# Fitting a minibinder to a sulfite reductase flavodoxin-like domain

The target is the flavodoxin-like domain of sulfite reductase [NADPH] subunit beta from Schizosaccharomyces pombe. The site is an acidic patch of helices and loops, and the binder has 84 residues.

Target sequence: LTILFASDGGTAENVAKRLQNRASARGSKCKIMAMDDFPIEELGNEKNVVVLVSTAGQGEFPQNGREFWEAIKGADLNLSELKYGVFGFGDYEYWPRKEDKIYYNRPGKQLDARFVELGAAPLVTLGLGNDQDPDGWETAYNLWEPELW

Starting binder sequence: GKEEVEELEKRLKEIEKRIKELEKKELSPENQEILDYVKERKKENEELAKKLKGGPYSPLKVFVMNVRLNRQEELLDELEEREQ

This is the structural model for those sequences.
Amino acid sequence: LTILFASDGGTAENVAKRLQNRASARGSKCKIMAMDDFPIEELGNEKNVVVLVSTAGQGEFPQNGREFWEAIKGADLNLSELKYGVFGFGDYEYWPRKEDKIYYNRPGKQLDARFVELGAAPLVTLGLGNDQDPDGWETAYNLWEPELW
Amino acid sequence: GKEEVEELEKRLKEIEKRIKELEKKELSPENQEILDYVKERKKENEELAKKLKGGPYSPLKVFVMNVRLNRQEELLDELEEREQ
Repeated sequence: LTILFASDGGTAENVAKRLQNRASARGSKCKIMAMDDFPIEELGNEKNVVVLVSTAGQGEFPQNGREFWEAIKGADLNLSELKYGVFGFGDYEYWPRKEDKIYYNRPGKQLDARFVELGAAPLVTLGLGNDQDPDGWETAYNLWEPELW
Repeated sequence: GKEEVEELEKRLKEIEKRIKELEKKELSPENQEILDYVKERKKENEELAKKLKGGPYSPLKVFVMNVRLNRQEELLDELEEREQ
């Protein structure tokens, strides 16, 4: 199991460490690293990948995920043997105008769609954390994580 | 082929020169962190370049190397603009 994270403030990294601990408790061997630290040319050799990714700027990937996204966006990769999960972090009210709601969790949504385009199969439906939820991103995360197993 | 790899290596050498020029300046802690990140990413790209030179042509590796170079150049552009 490879766990990838990207965030400017460290939120995705902290949640990735939590997921790593829970996967290890279930007997899974885990690698954990920032998205940009992953050798993207080797992604087609992975069997199980989970990505935890925040939303930055106007719907952009955080700095430590931008190389990954730019590469996978344009790469000719065959991910047909890859199983994946994506959980995004966002704030639905950060961009209050209706036309700007497209920025909400855009990195997670884009990555989920791109994995499918390249042939990967989801382990779980895309998870969307929202700071406006009663427990913030944990509201969605606590529903999403159990479905990975 | 070979010509693409040679151009990518040329860009890597230019990035090294730009990093050295920025190192001569007194950067803020924030800007120094950005420069350190660029230096880290340059090392990863140098490793990929070695694989390209030592093996058969790989369009995927060339593409990934180009993406990384574009990002490194973008960050250096930002740092140089801040230091003007």

All structures and binding effects here are computed predictions, not experimental measurements.

## Helix 2 and its neighbours

Binder Y37 hydrogen-bonds to target D36 and rests against Q63, while binder E44 has no lasting contact. Would Y37F+E44R help or hurt the interaction?

Neither, according to the prediction, so the starting design stays. F37 still meets target Q63 but lacks the hydroxyl for the hydrogen bond, while R44 forms a salt bridge with target D37. Loss and gain may cancel.

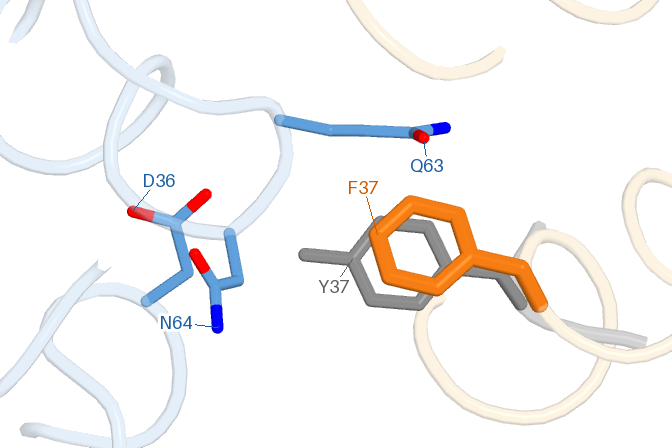
Y37F beside target D36, Q63 and N64, with the old side chain gray, the new one orange and target residues blue. Only one of the repeated predictions is pictured each time, with dashes for its possible hydrogen bonds; the discussion ignores those that don't recur across predictions.

Binder P56 lies in a loop and does not engage the target. Does P56E at least match the starting design?

Yes, it is predicted to match it, and it is not kept. E56 finds no steady partner either, which probably explains the indifference.

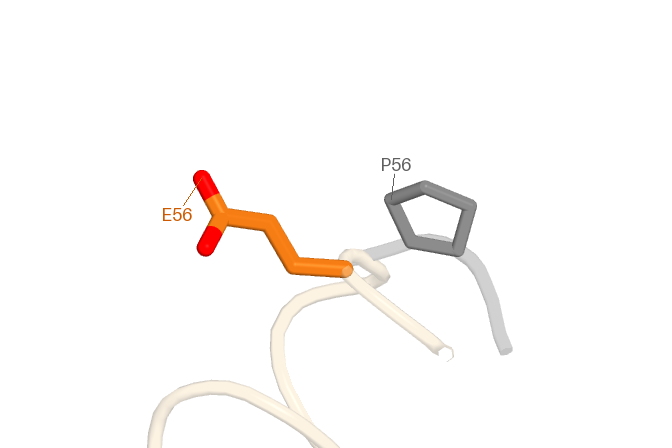
P56E, with the old binder laid onto the new pose and no target residue close enough to draw.

Binder R68, on helix 3, lies against target E67 in a salt bridge. Were the binder to carry R68Y, how would it fare?

Far worse, the prediction says. The mutant cannot be placed reliably on the target, so its contacts are unknown. Removing a positive charge from this acidic site is a plausible cause.

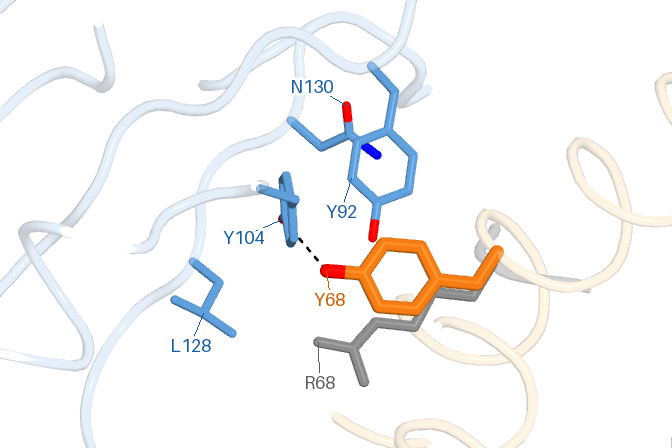
R68Y, with the old binder laid onto the new pose, near target Y92, Y104, L128 and N130.

Neither E44 nor E46 on binder helix 2 touches the target steadily. Does the E44R+E46L mutant lose affinity?

No, it gains slightly in predicted affinity and becomes the best design so far. R44 only grazes target D36, D37 and F38, and L46 makes no steady contact. Shedding two negative charges may suit an acidic target, but neither replacement can be credited alone.

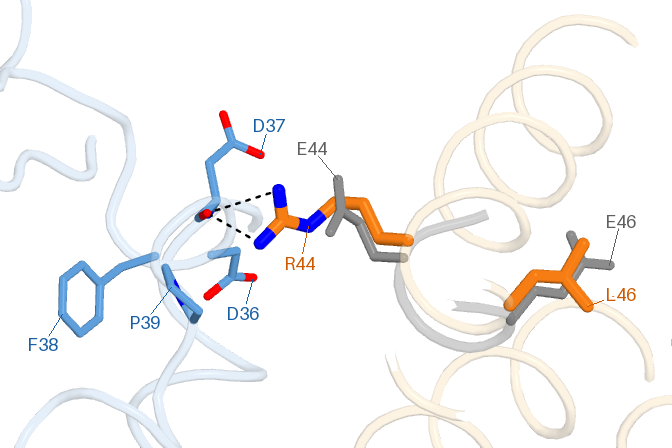
E44R+E46L with target D36, D37, F38 and P39.

## The face of helix 3

Binder E47 has no stable target partner, while K61 leans on target E41. How does E47R+K61S affect the favourability of binding?

It is essentially unaffected in the model, and the pair is dropped. S61 hardly reaches target E41, and R47 finds no partner. A new salt bridge from binder R44 to target D37 may offset the lost lysine.

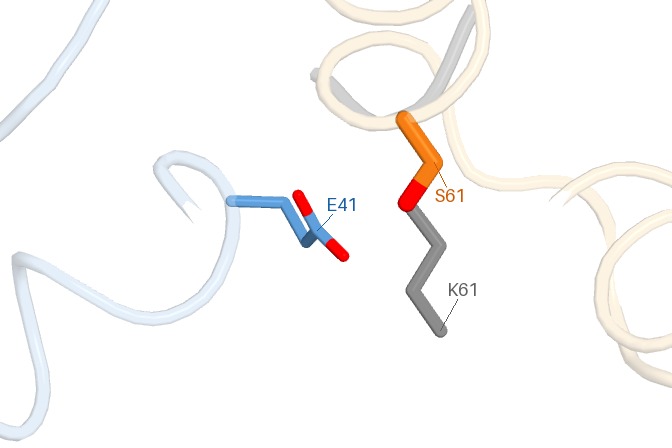
K61S beside target E41.

Binder L60 sits against target E41 and L77, and binder R68 now pairs with that same glutamate. Would L60T+R68Y help or hurt?

Neither, really: predicted binding holds, and the best design so far stays. T60 hydrogen-bonds to the backbone of target D76, and Y68 to target E41 and the I40 backbone. These bonds may explain why tyrosine is tolerated here, though both L60T and the inherited E44R+E46L separate this mutant from the earlier R68Y.

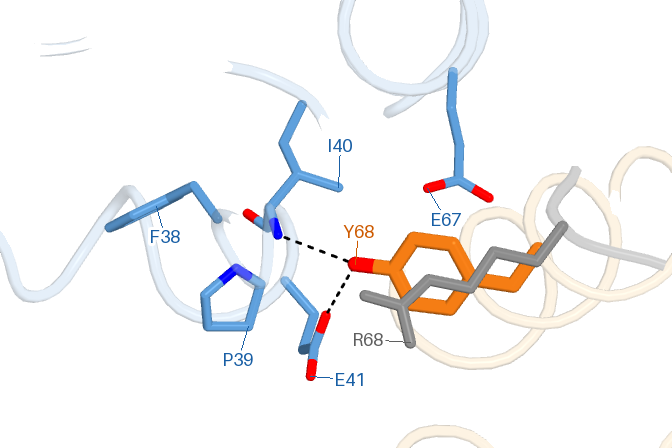
R68Y among target F38, P39, I40, E41 and E67.

Binder K24, on helix 1, has no regular target contact, while F63 covers target A71, G74 and A75. Is K24G+F63Y at least as good as the best design so far?

Yes, it is predicted to tie, and it is not carried forward. Y63 covers the same patch and adds hydrogen bonds to the target backbone at E70, A71 and G74. Glycine tends to weaken helices, so K24G could mask a benefit.

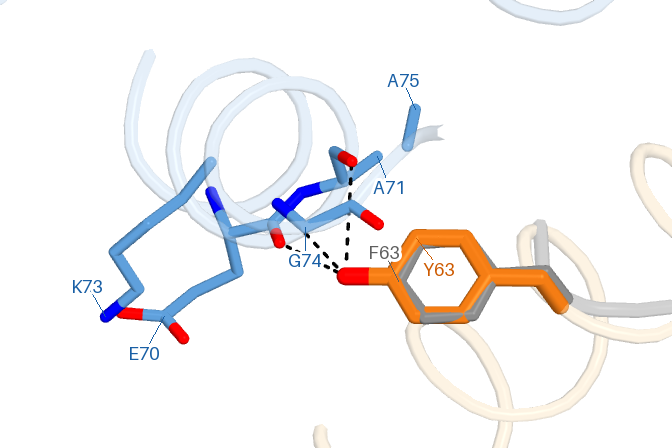
F63Y with target E70, A71, K73, G74 and A75.

Binder F63 thus still lies over target A71, G74 and A75. How would a binder carrying F63H alone fare?

Slightly better in the prediction, making it the best design so far. H63 keeps those contacts and hydrogen-bonds to the backbone of target A71. A compact polar ring probably suits a patch whose small residues leave backbone exposed.

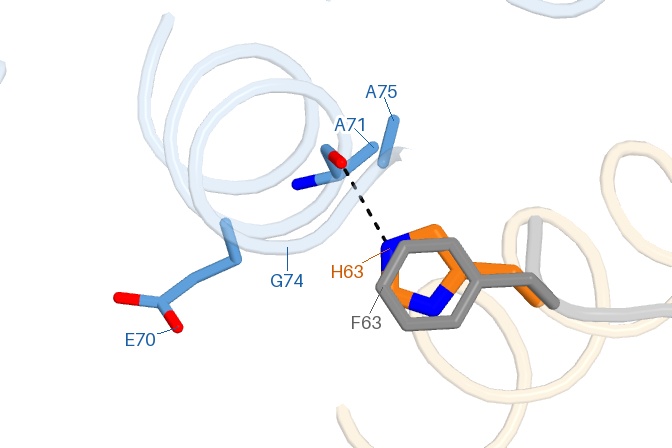
F63H with target E70, A71, G74 and A75.

## Around target D36, D37 and E67

Binder R41 forms salt bridges with target D37 and E67 and hydrogen-bonds to the D36 backbone. Binder R44 now bonds to the backbone of target D36 and D37. Does R41N+R44H lose affinity?

No, predicted affinity rises, and this becomes the best design so far. N41 only brushes the target, while H44 rests on target D37 and bonds to its backbone. Binder Y37 gains hydrogen bonds to target D36 and E67, and binder R68 to the D36 backbone. Shorter side chains may let these neighbours settle in.

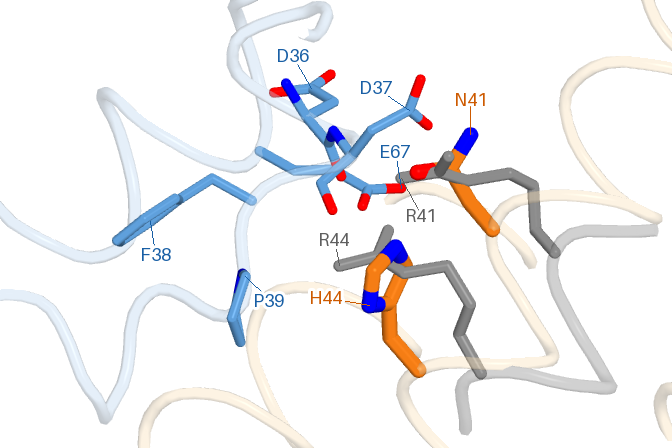
R41N+R44H with target D36, D37, F38, P39 and E67.

Binder H44 holds the backbone of target D37, while E7, on binder helix 1, has no steady contact. What does E7K+H44R do to the favourability of binding?

It goes down sharply in the model. K7 finds no partner, and R44 trades the backbone bond for a salt bridge with target D37. Binder R68 also loses its bond to target D36. The lost backbone bonds may matter, but this pair cannot isolate a cause.

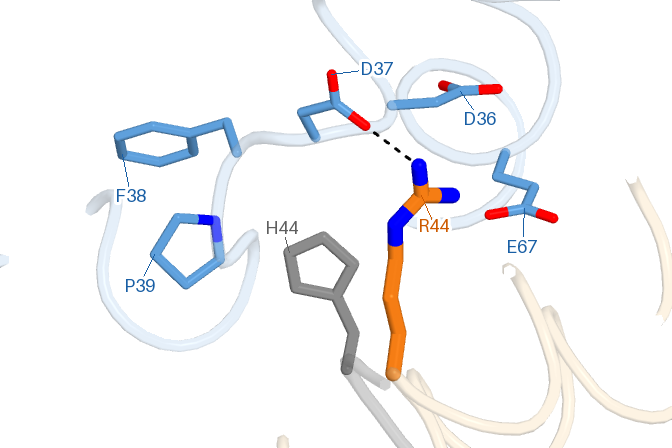
H44R, from E7K+H44R, with target D36, D37, F38, P39 and E67.

Starting again from binder H44 against target D37, would H44R alone help or hurt?

It is predicted to hurt greatly, even without E7K. R44 forms salt bridges with target D37 and E67 and bonds to the D36 backbone, while binder R68 loses its backbone bonds to target D36 and F38. In this setting, the longer side chain seems to displace R68.

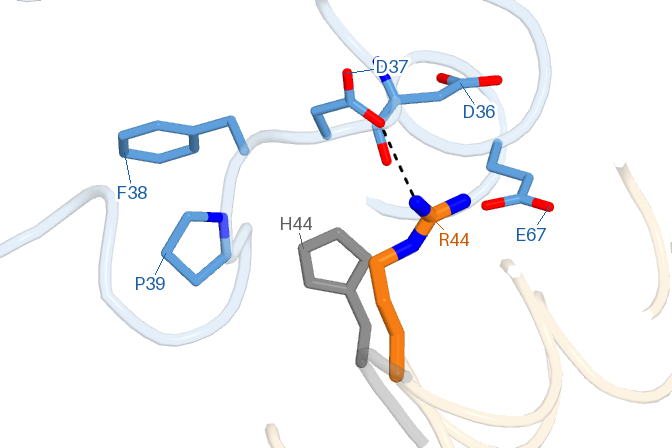
H44R alone with target D36, D37, F38, P39 and E67.

Binder N41 only skims target D36, D37 and E67. Does N41R clear the bar set by the best design so far?

Yes, it matches it computationally, and N41 stays. R41 recovers its salt bridges, but binder Y37 loses its bonds to target D36 and E67, perhaps an even trade. This suggests that histidine supplies most of the gain from R41N+R44H.

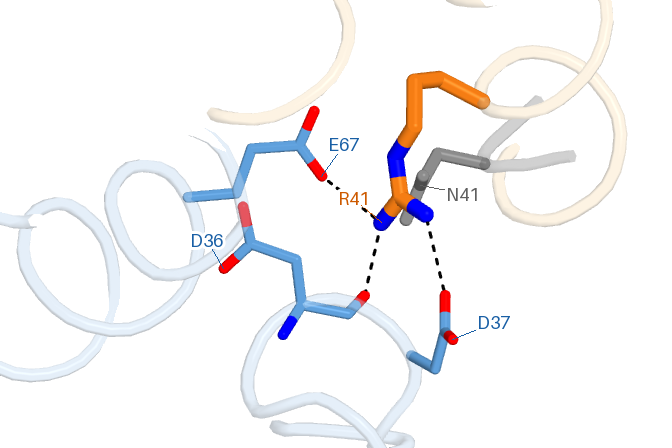
N41R with target D36, D37 and E67.

Binder N41 makes those same faint contacts, and binder K61 rests on target E41. Were the binder to carry N41R+K61S, how would it fare?

Worse, by prediction. R41 again gains salt bridges as Y37 loses hydrogen bonds, and S61 scarcely meets target E41. Since N41R alone is neutral, losing the lysine probably costs something here, although K61S is tolerated alongside E47R in an earlier design.

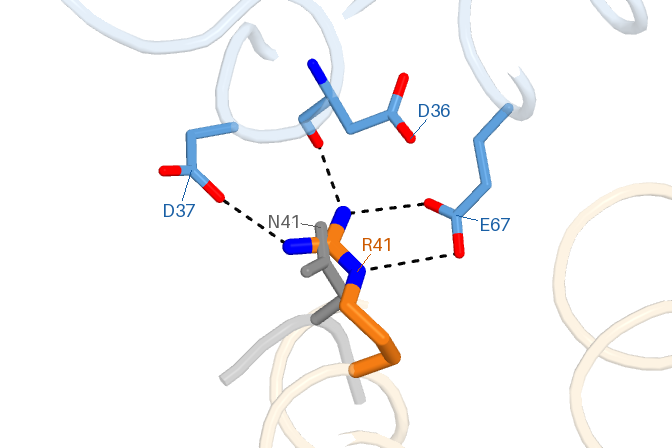
N41R, from N41R+K61S, with target D36, D37 and E67.

Binder Y37 bonds to target D36 and E67 and touches N64, while binder H44 sits on target D37. Does Y37R+H44R lose affinity?

Yes, predicted affinity is lost. R37 makes no lasting contact, R44 pairs with target D37, and binder R68 again loses its backbone bonds, a likely cause. The contacts do not explain why the drop is smaller than with H44R alone.

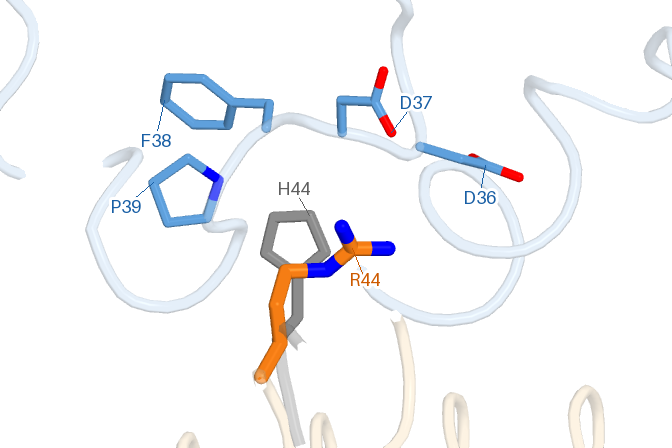
H44R, from Y37R+H44R, with target D36, D37, F38 and P39.

Binder R68 bonds to the backbone of target D36 and F38, touches I40 and pairs with E67. Binder R71 bonds to target Q63 and lies against E67, near the like-charged R66. How does R68W+R71Y affect the favourability of binding?

It falls steeply in the prediction, and no dependable bound arrangement emerges. Bulky aromatic rings probably cannot reproduce the arginines' polar network, though their separate effects are unknown.

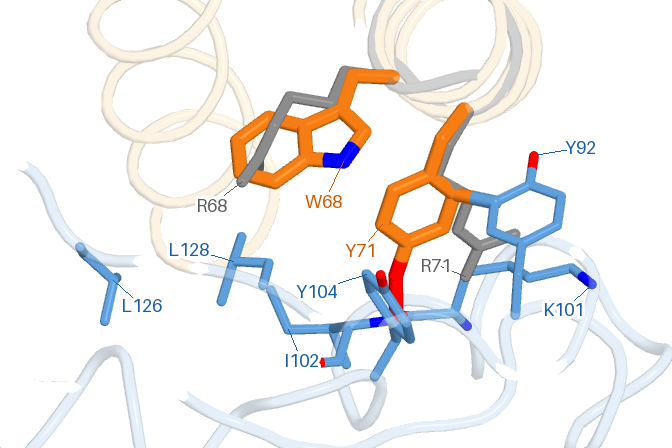
R68W+R71Y, with the old binder laid onto the new pose, near target Y92, K101, I102, Y104, L126 and L128.

## The whole interface

The best design overall carries R41N+E44H+E46L+F63H relative to the start. It is predicted to bind far better than the starting design, with moderate confidence in the modelled interface.

Final binder sequence: GKEEVEELEKRLKEIEKRIKELEKKELSPENQEILDYVKENKKHNLELAKKLKGGPYSPLKVHVMNVRLNRQEELLDELEEREQ

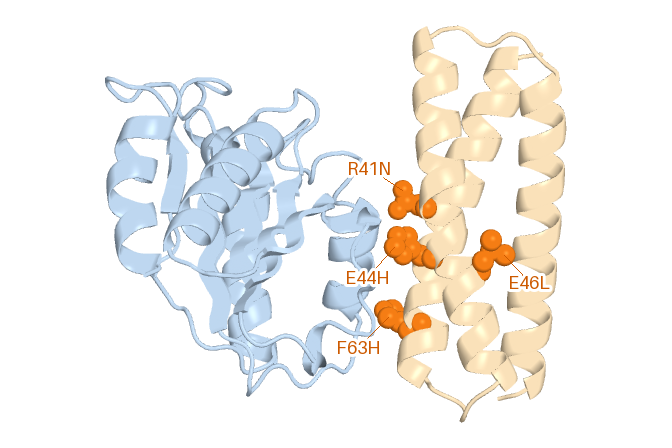
The final complex, with the target pale blue, the binder pale orange and side chains that differ from the start as orange spheres.

The predictions favor histidine at binder positions 44 and 63, where a compact ring lies against the target and hydrogen-bonds to its backbone. They favor keeping binder R68 on the backbone of target D36 and F38, with binder Y37, R71 and Q72 gathered around target E67. Binder L48, L60, V64 and V67 supply nonpolar contact, while binder K51 and K61 meet target E42 and E41, respectively. Binder position 41 accepts asparagine or arginine.

The predictions disfavor exchanging H44 for arginine, and aromatic residues at binder position 68 are tolerated only in the mutant that also carries L60T. Even on this acidic target, an added salt bridge appears to be a poor trade when it costs binder R68 its backbone hydrogen bonds.